A helical minibinder against a Bacillota iron chaperone

A tryptophan sits on a loop of the target, an iron chaperone from Bacillota, offering a broad ring for a binder to rest against. Nearby lie a second tryptophan and several strands. All structures and binding effects described here are computed estimates, still in need of experimental confirmation.

Target sequence: METLEEFLVKMDNPDHRSRTREVLEWTEAAFPELEARIAWNQPVFTHHGTFIIGFSTSKKHLAAAPEPAGIDRFAGEITEAGYDYTKQLIRIPWGTPVDFSLLKKIIQFNIEDKADCETFWRK

Starting binder, 78 residues: HKSKKEREKIIEEAIEVAEKAGKKLKKAVKKDKKGRKDAEAILQAFAKLLEEIKDDGEYSFELHLIYSRYKHYYKQHQ

Here is the predicted structure of the unmutated complex.
């Protein structure tokens, strides 16, 4: 698997695929400085070689992976949006609206917090 | 052959174990030569766990995030 389109066409549920496409395309449009790629068979966005956010899917949700620091910083807003989270993943149920304002804040935080980061992961 | 619900529970436990192992790795790598050997052993056990997970989805992704982050930490503190 080498492209976001290849990831999307493998999704069996068309409503889940459409929402996931919307989120990925929104990310590219809102943050044109990010480079999209596939890592570990999932969509990942990087900035100058550093990890900013990844996405995965399950039967129950779309997940966003902004590193633990990105979750910790926004944990209250994540909960208020109706989302569950693990240490690594924010879980956006398919039946719950995507909070693009929150995603924008999380991605912008990671871009700014990692502005001087020279490695794939935070130290 | 395990049920879907049983597989999900096993993988959730594996994620918890992986996070705990990663915290242990961070402490070990900073101690001494024996600590760095212990950290390497933890990392190798992580890699073996990933080989045993035969899933391309979110559970494998979450484990890979954990593994890759702690592998990076180990290399930065050698």
């Amino acid at each position: 698997m080498e492209t976001l389109e290849e990831f999307l066409v493998k999704m069996d549920n068309p409503d889940h695929r459409s929402r996931t496409r919307e989120v990925l395309e929104w990310t590219e449009a809102a943050f044109p400085e990010l480079e999209a790629r596939i890592a570990w068979n999932q969509p990942v966005f990087t900035h100058h070689g550093t990890f900013i956010i990844g996405f995965s899917t399950s039967k129950k949700h779309l997940a966003a992976a902004p590193e633990p620091a990105g979750i910790d910083r926004f944990a209250g807003e994540i909960t208020e949006a109706g989302y569950d989270y693990t240490k690594q993943l924010i879980r956006i149920p398919w039946g719950t609206p995507v909070d693009f304002s929150l995603l924008k804040k999380i991605i912008q935080f990671n871009i700014e917090d990692k502005a001087d980061c020279e490695t794939f992961w935070r130290k | 052959h395990k049920s879907k619900k049983e597989r999900e529970k096993i993988i959730e436990e594996a994620i918890e174990v992986a996070e705990k192992a990663g915290k242990k790795l961070k402490k070990a790598v900073k101690k001494d030569k024996k600590g760095r050997k212990d950290a390497e052993a933890i990392l190798q056990a992580f890699a073996k766990l990933l080989e045993e997970i035969k899933d391309d989805g979110e559970y494998s992704f979450e484990l890979h995030l954990i593994y890759s982050r702690y592998k990076h930490y180990y290399k930065q503190h050698q």

The binder's third helix runs across both target tryptophans, W40 and W121, while its first helix approaches target K59, K87 and Q88. Changes are always to the binder, and each design is made from and compared with the best so far, the incumbent.

The first design changes G to A at position 35, away from the target in helix 2, and H to Y at position 64, where histidine rests on target W40. Predicted affinity goes down sharply, and no reliable bound arrangement emerges. Tyrosine may be too long to lie beside W40, though the alanine could also be responsible.

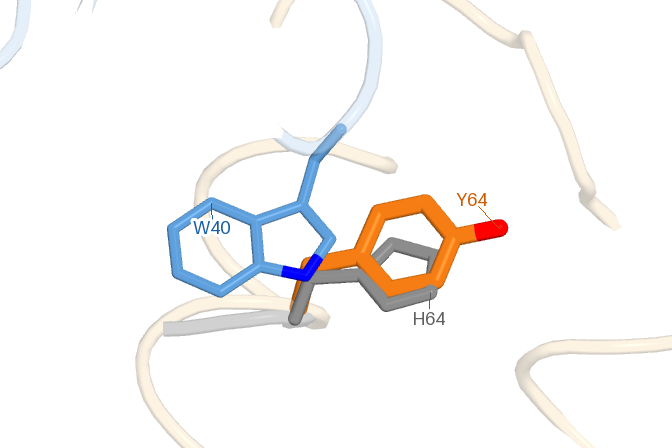
H to Y at position 64 beside target W40, with the old side chain gray, the new one orange and target residues blue. Dashes in these pictures mark polar contacts in a single prediction; only those that persist from model to model count as bonds in the text.

The next design repeats H to Y at position 64, with D to P at position 56, whose loop backbone hydrogen-bonds to target Q42, and Y to K at position 74, which has no lasting target contact. Interaction is predicted to be strongly disfavoured, again without a trustworthy placement. Suspicion falls on the shared tyrosine at 64, but it is never tested alone.

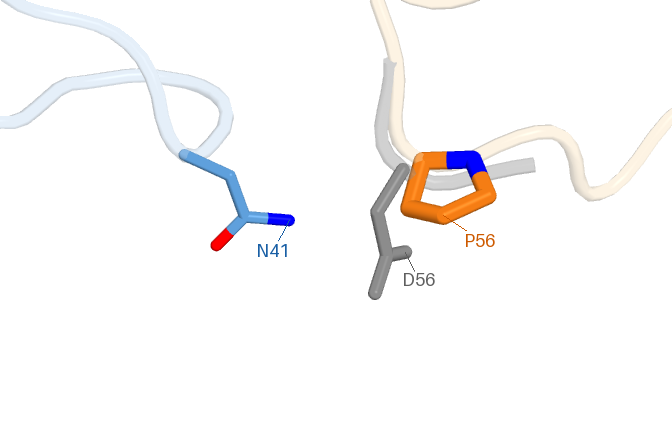
D to P at position 56, near target N41.

Two changes in helix 3 follow: L to V at position 65, which lies against both target tryptophans, and Q to Y at position 76, which grazes target T119 and K123. In the model, this binder performs like the incumbent, which stays. Valine keeps both tryptophans and adds target Q88, and tyrosine meets T119, while binder E58 loses contact with target S56. A smaller hydrophobic residue seems tolerable at 65.

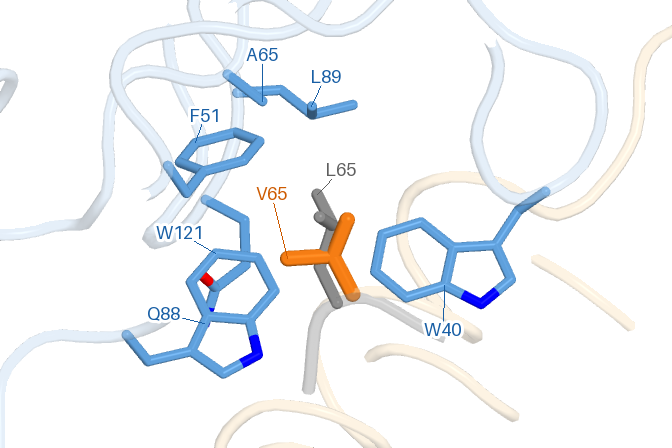
L to V at position 65, among target W40, F51, Q88, L89 and W121.

Now come L to A at position 25, in helix 1, and L to M at position 49, in helix 2; neither leucine steadily touches the target. Predicted binding is weaker than the incumbent's. The replacements make no target contacts either, and binder E58 lets go of target S56. Disturbed packing between the binder's helices is a possible cause.

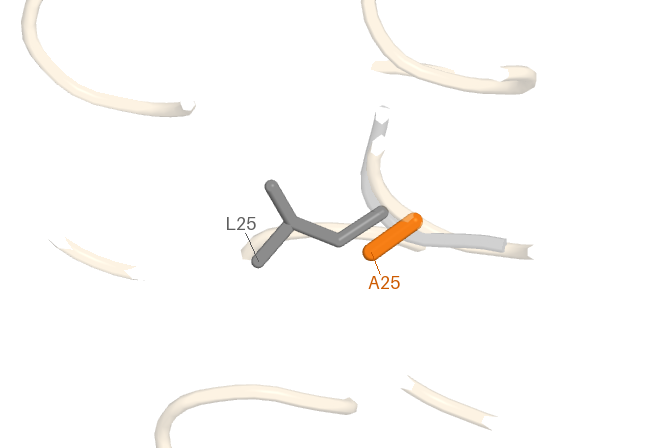
L to A at position 25, with no target residue close enough to draw.

Another design combines D to V at position 56 with F to H at position 61. This helix 3 phenylalanine nestles among target W40, Q42, G54, S56, A65 and L89. The complex shows severely impaired binding in the prediction and has no dependable geometry. A smaller, polar ring probably suits this largely nonpolar hollow poorly, although the valine may contribute.

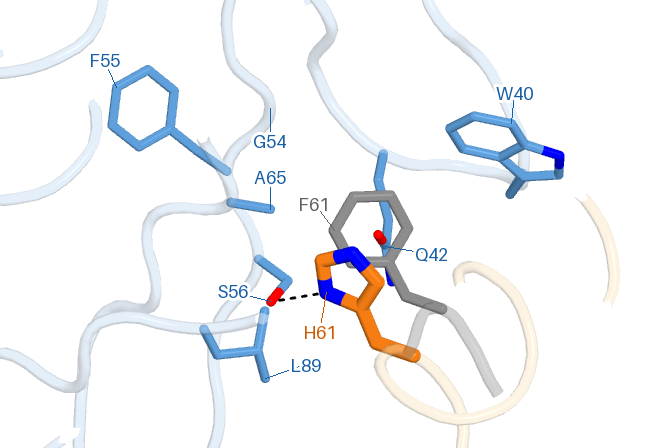
F to H at position 61, surrounded by target W40, Q42, G54, S56, A65 and L89.

A single change, H to F at position 72, replaces a helix 3 residue lying against target T119 and W121. The predicted grip is tighter than before, and this becomes the incumbent. Phenylalanine keeps both neighbours and reaches target K123. Its larger, nonpolar ring plausibly covers the tryptophan and the lysine's carbon chain better.

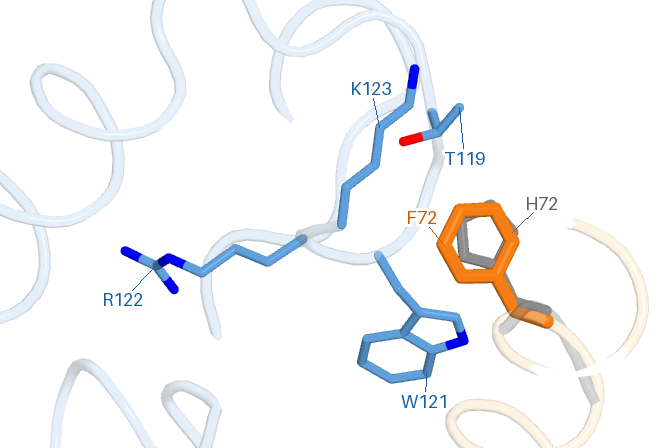
H to F at position 72, beside target T119, W121, R122 and K123.

Next are E to K at position 40, off the interface in helix 2, and D to N at position 56, where aspartate now touches target N41 as well as Q42. Predicted affinity goes up, and both changes are carried forward. Neither new residue holds a steady target contact. Binder Y59, however, now lies against target W40 and hydrogen-bonds to its backbone, while binder E58 loses target H61 and L89. This rearrangement may help, but neither change can be credited alone.

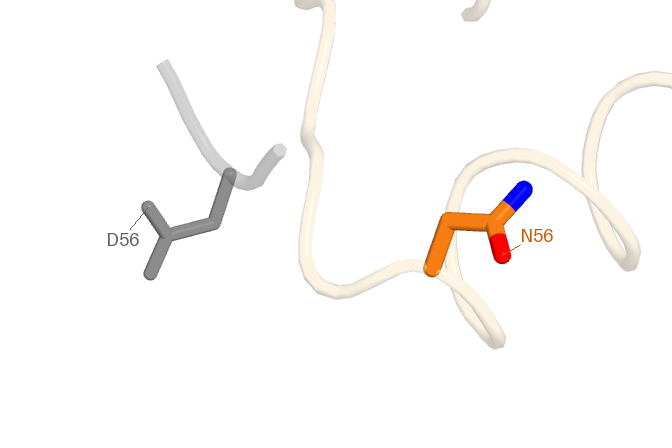
D to N at position 56, with the old binder laid onto the new pose and no target residue close enough to draw.

The following design changes R to E at position 69, where arginine leans on target P68 and W121, and F to D at position 72, on the same tryptophan. Interaction is expected to be heavily disfavoured, and the model finds no convincing complex. Two acids likely make poor cover for an aromatic surface, and nearby target E67 may repel them.

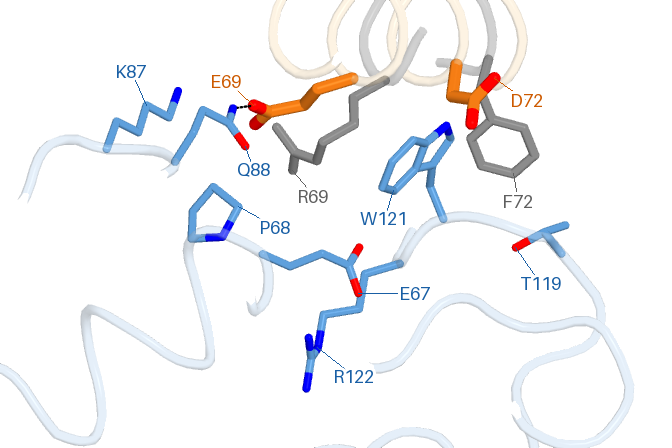
R to E at position 69 and F to D at position 72, near target E67, P68, T119 and W121.

In helix 1, K to D at position 4 replaces a lysine lying against target K59. It comes with D to G at position 32, in a loop, and S to G at position 60, in helix 3, both without steady target contacts. This binder outperforms the incumbent in the prediction and takes its place with all three changes. D4 forms a salt bridge with target K59. Binder N56 engages target N41 and Q42, while binder Y59 leaves W40. Turning repulsion into attraction is the likeliest explanation, though the glycines may play a part.

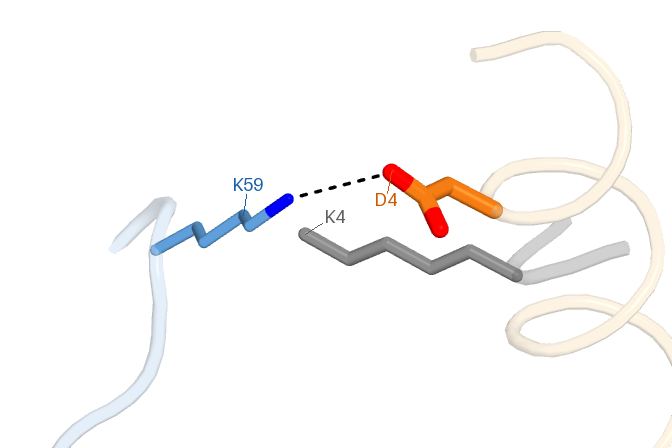
K to D at position 4, beside target K59.

E to M at position 62 alters a helix 3 glutamate that hydrogen-bonds to target T86 and rests on Q88 and L89. Computed binding is far weaker than the incumbent's. Methionine still touches Q88 and L89 but loses the hydrogen bond, and a new salt bridge from binder E58 to target R91 does not compensate. This spot appears to need a polar partner as well as bulk.

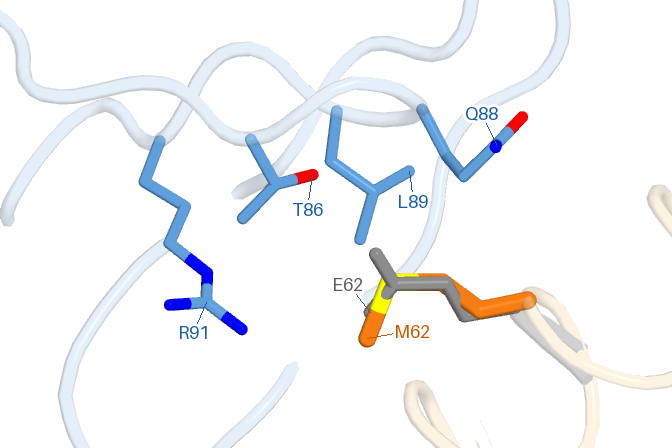
E to M at position 62, near target T86, Q88, L89 and R91.

F to S at position 61 and E to I at position 62 together replace the ring in the hollow and the partner of target T86. The modelled complex shows greatly impaired binding. The binder shifts: serine hydrogen-bonds to the backbone of target W40 and N41, and isoleucine touches only L89. The new polar contacts seemingly cannot repay an emptied hollow and the glutamate's loss.

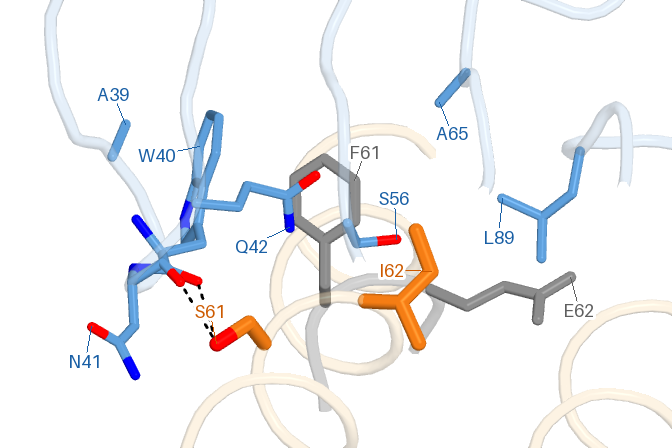
F to S at position 61 and E to I at position 62, near target W40, N41, Q42 and L89.

The next design alters three neighbours of target W40: F to I at position 61, L to N at position 65, and S to A at position 68, whose serine also hydrogen-bonds to target W121. The predicted grip is much looser, with no credible docking. Losing a ring, a hydrophobic side chain and a hydroxyl together probably undermines the centre of the interface, but their shares cannot be separated.

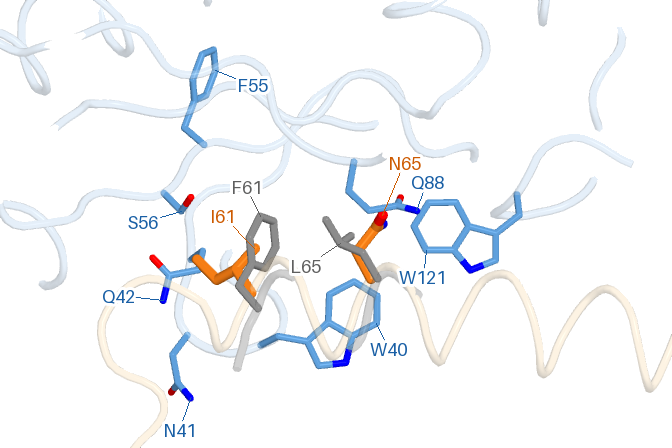
F to I at position 61 and L to N at position 65, laid onto the earlier design's pose near target W40, Q42 and W121.

Then come A to G at position 14, off the interface in helix 1, N to P at position 56, beside target N41 and Q42, and F to H at position 72, on T119, W121 and K123. Predicted affinity stays about the same, so the incumbent remains. Proline keeps the backbone bond to Q42 but loses N41, and histidine loses K123. The contacts do not explain why this costs so little. Phenylalanine's advantage may depend on context, and proline at 56 is evidently tolerable here.

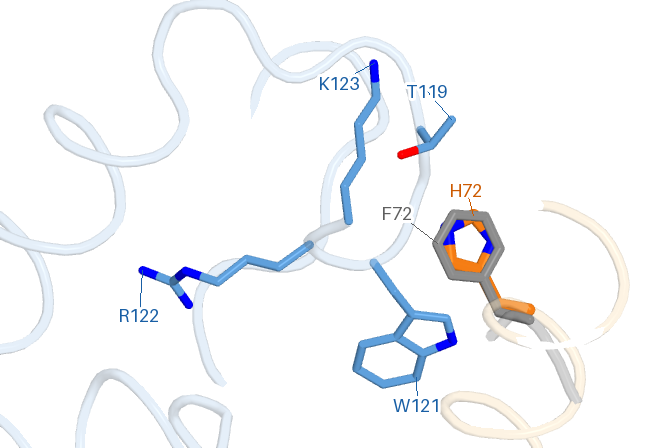
F to H at position 72, beside target T119, W121, R122 and K123.

R to K at position 69 keeps the positive charge of the residue lying on target P68 and W121. Interaction is predicted to be disfavoured. Lysine gains a salt bridge with target E67 but gives up both of those contacts. Arginine's flat guanidinium group, well suited to lying against rings, is probably worth more here than an exposed charge pair.

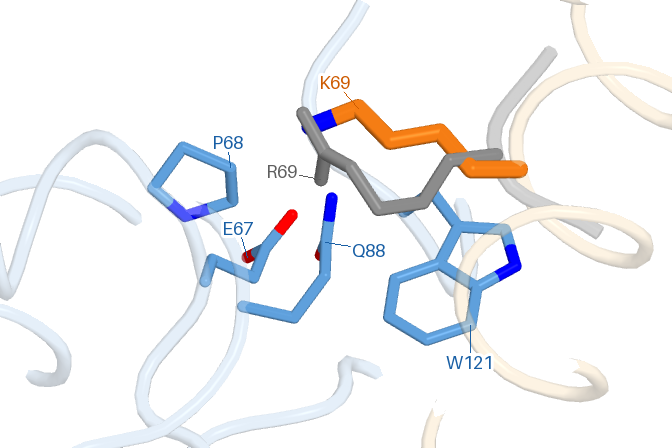
R to K at position 69, near target E67, P68, Q88 and W121.

R to K at position 69 returns alongside F to W at position 61, in the hollow, and E to M at position 58, where glutamate hydrogen-bonds to target S56 and H61. This binder falls far below the incumbent in the model and finds no secure placement. The drop exceeds that for lysine alone, suggesting that tryptophan overfills the hollow, that the glutamate's bonds are missed, or both.

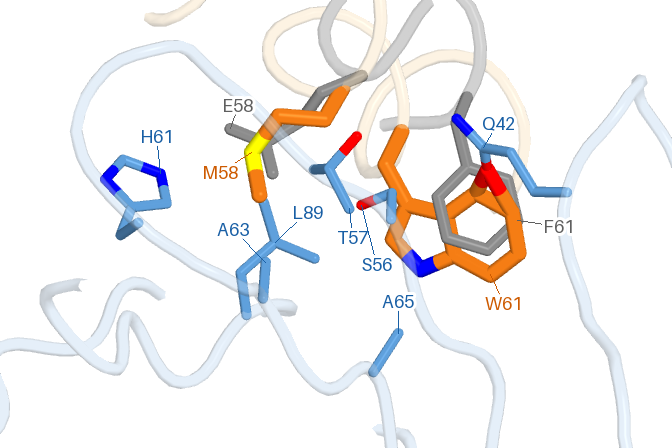
F to W at position 61 and E to M at position 58, near target Q42, S56, H61, A65 and L89.

Another design brings N to S at position 56, beside target N41; S to F at position 68, against both tryptophans; and Q to D at position 76, which only brushes target K123. Predicted binding is far weaker than the incumbent's. Serine loses N41. Phenylalanine touches both tryptophans without the hydrogen bond to W121, and binder L65 comes away from target W40 and F51. Crowding at 68 is a plausible, unisolated cause.

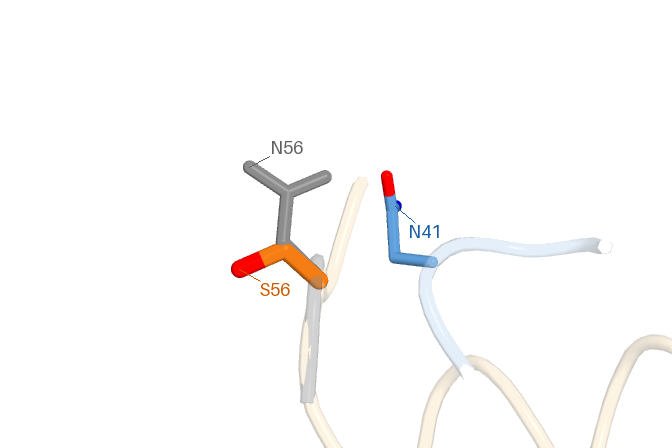
N to S at position 56, near target N41.

N to E at position 56, again replacing the partner of target N41, is paired with I to F at position 66, a helix 3 residue touching target Q88. The computed complex shows impaired binding. Glutamate retains only the backbone bond to Q42. Phenylalanine still meets Q88, but binder E19 loses its hydrogen bond to that residue. The ring may crowd the glutamine, or the acid at 56 may be unwelcome.

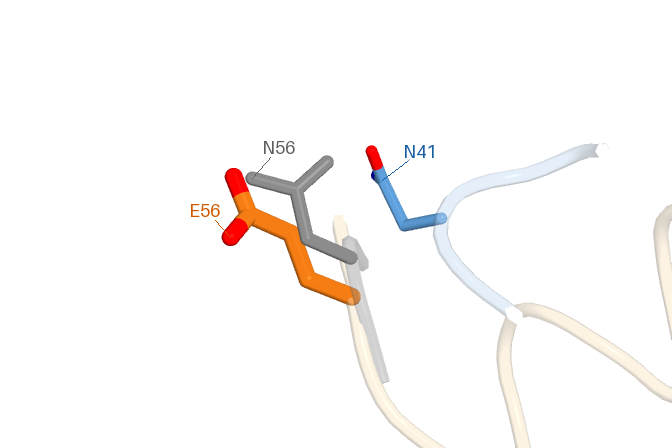
N to E at position 56, near target N41.

The same N to E at position 56 now accompanies E to S at position 62, the partner of target T86. The expected grip is looser than before. Serine loses T86 and scarcely reaches Q88 and L89, and the salt bridge from binder D4 to target K59 disappears. The decline is milder than with methionine at 62, perhaps because a small polar residue is less disruptive there, though position 56 confounds the comparison.

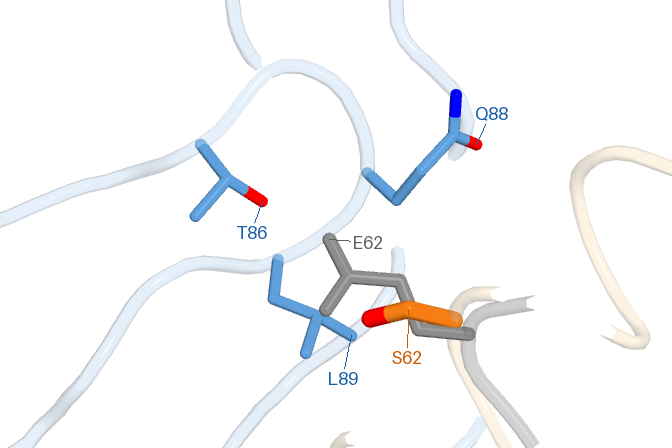
E to S at position 62, near target T86, Q88 and L89.

The best design overall carries D4, G32, K40, N56, G60 and F72, and is predicted to bind far better than the start, with a confidently modelled interface.

Final sequence: HKSDKEREKIIEEAIEVAEKAGKKLKKAVKKGKKGRKDAKAILQAFAKLLEEIKDNGEYGFELHLIYSRYKFYYKQHQ

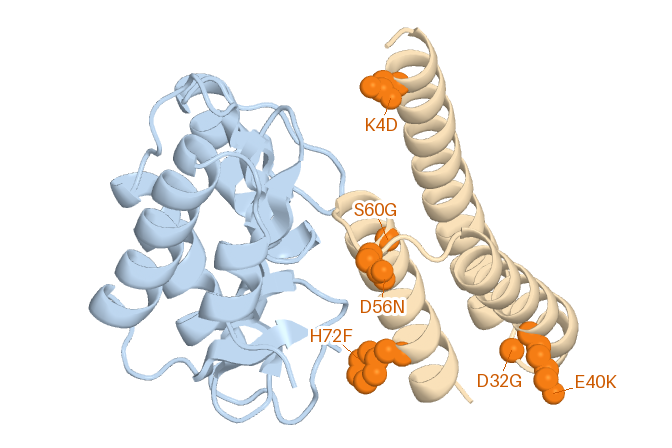
The final complex, with the target pale blue, the binder pale orange and side chains that differ from the start as orange spheres.

The predictions favour a helix that covers target W40 and W121 with closely fitted side chains. Binder position 61 seems to want phenylalanine, 64 histidine, 65 an aliphatic residue, and 68 a small hydrogen-bonding one, although this evidence comes from combined changes. Single changes support arginine at 69, glutamate at 62 for target T86, and phenylalanine at 72, where histidine can also serve.

Around this core, the models favour acids facing the target's positive charges: binder D4, E8 and E12 pair with target K59, K60 and R91. Binder E58 hydrogen-bonds to target S56 and H61, and binder N56 to N41, while the backbone bond from 56 to Q42 survives several substitutions. The predictions argue against acids at 69 and 72 together, bulkier residues at 64 and 68, hydrophobic replacements at 62, resizing the ring at 61, and assuming that leucines away from the interface can be changed freely.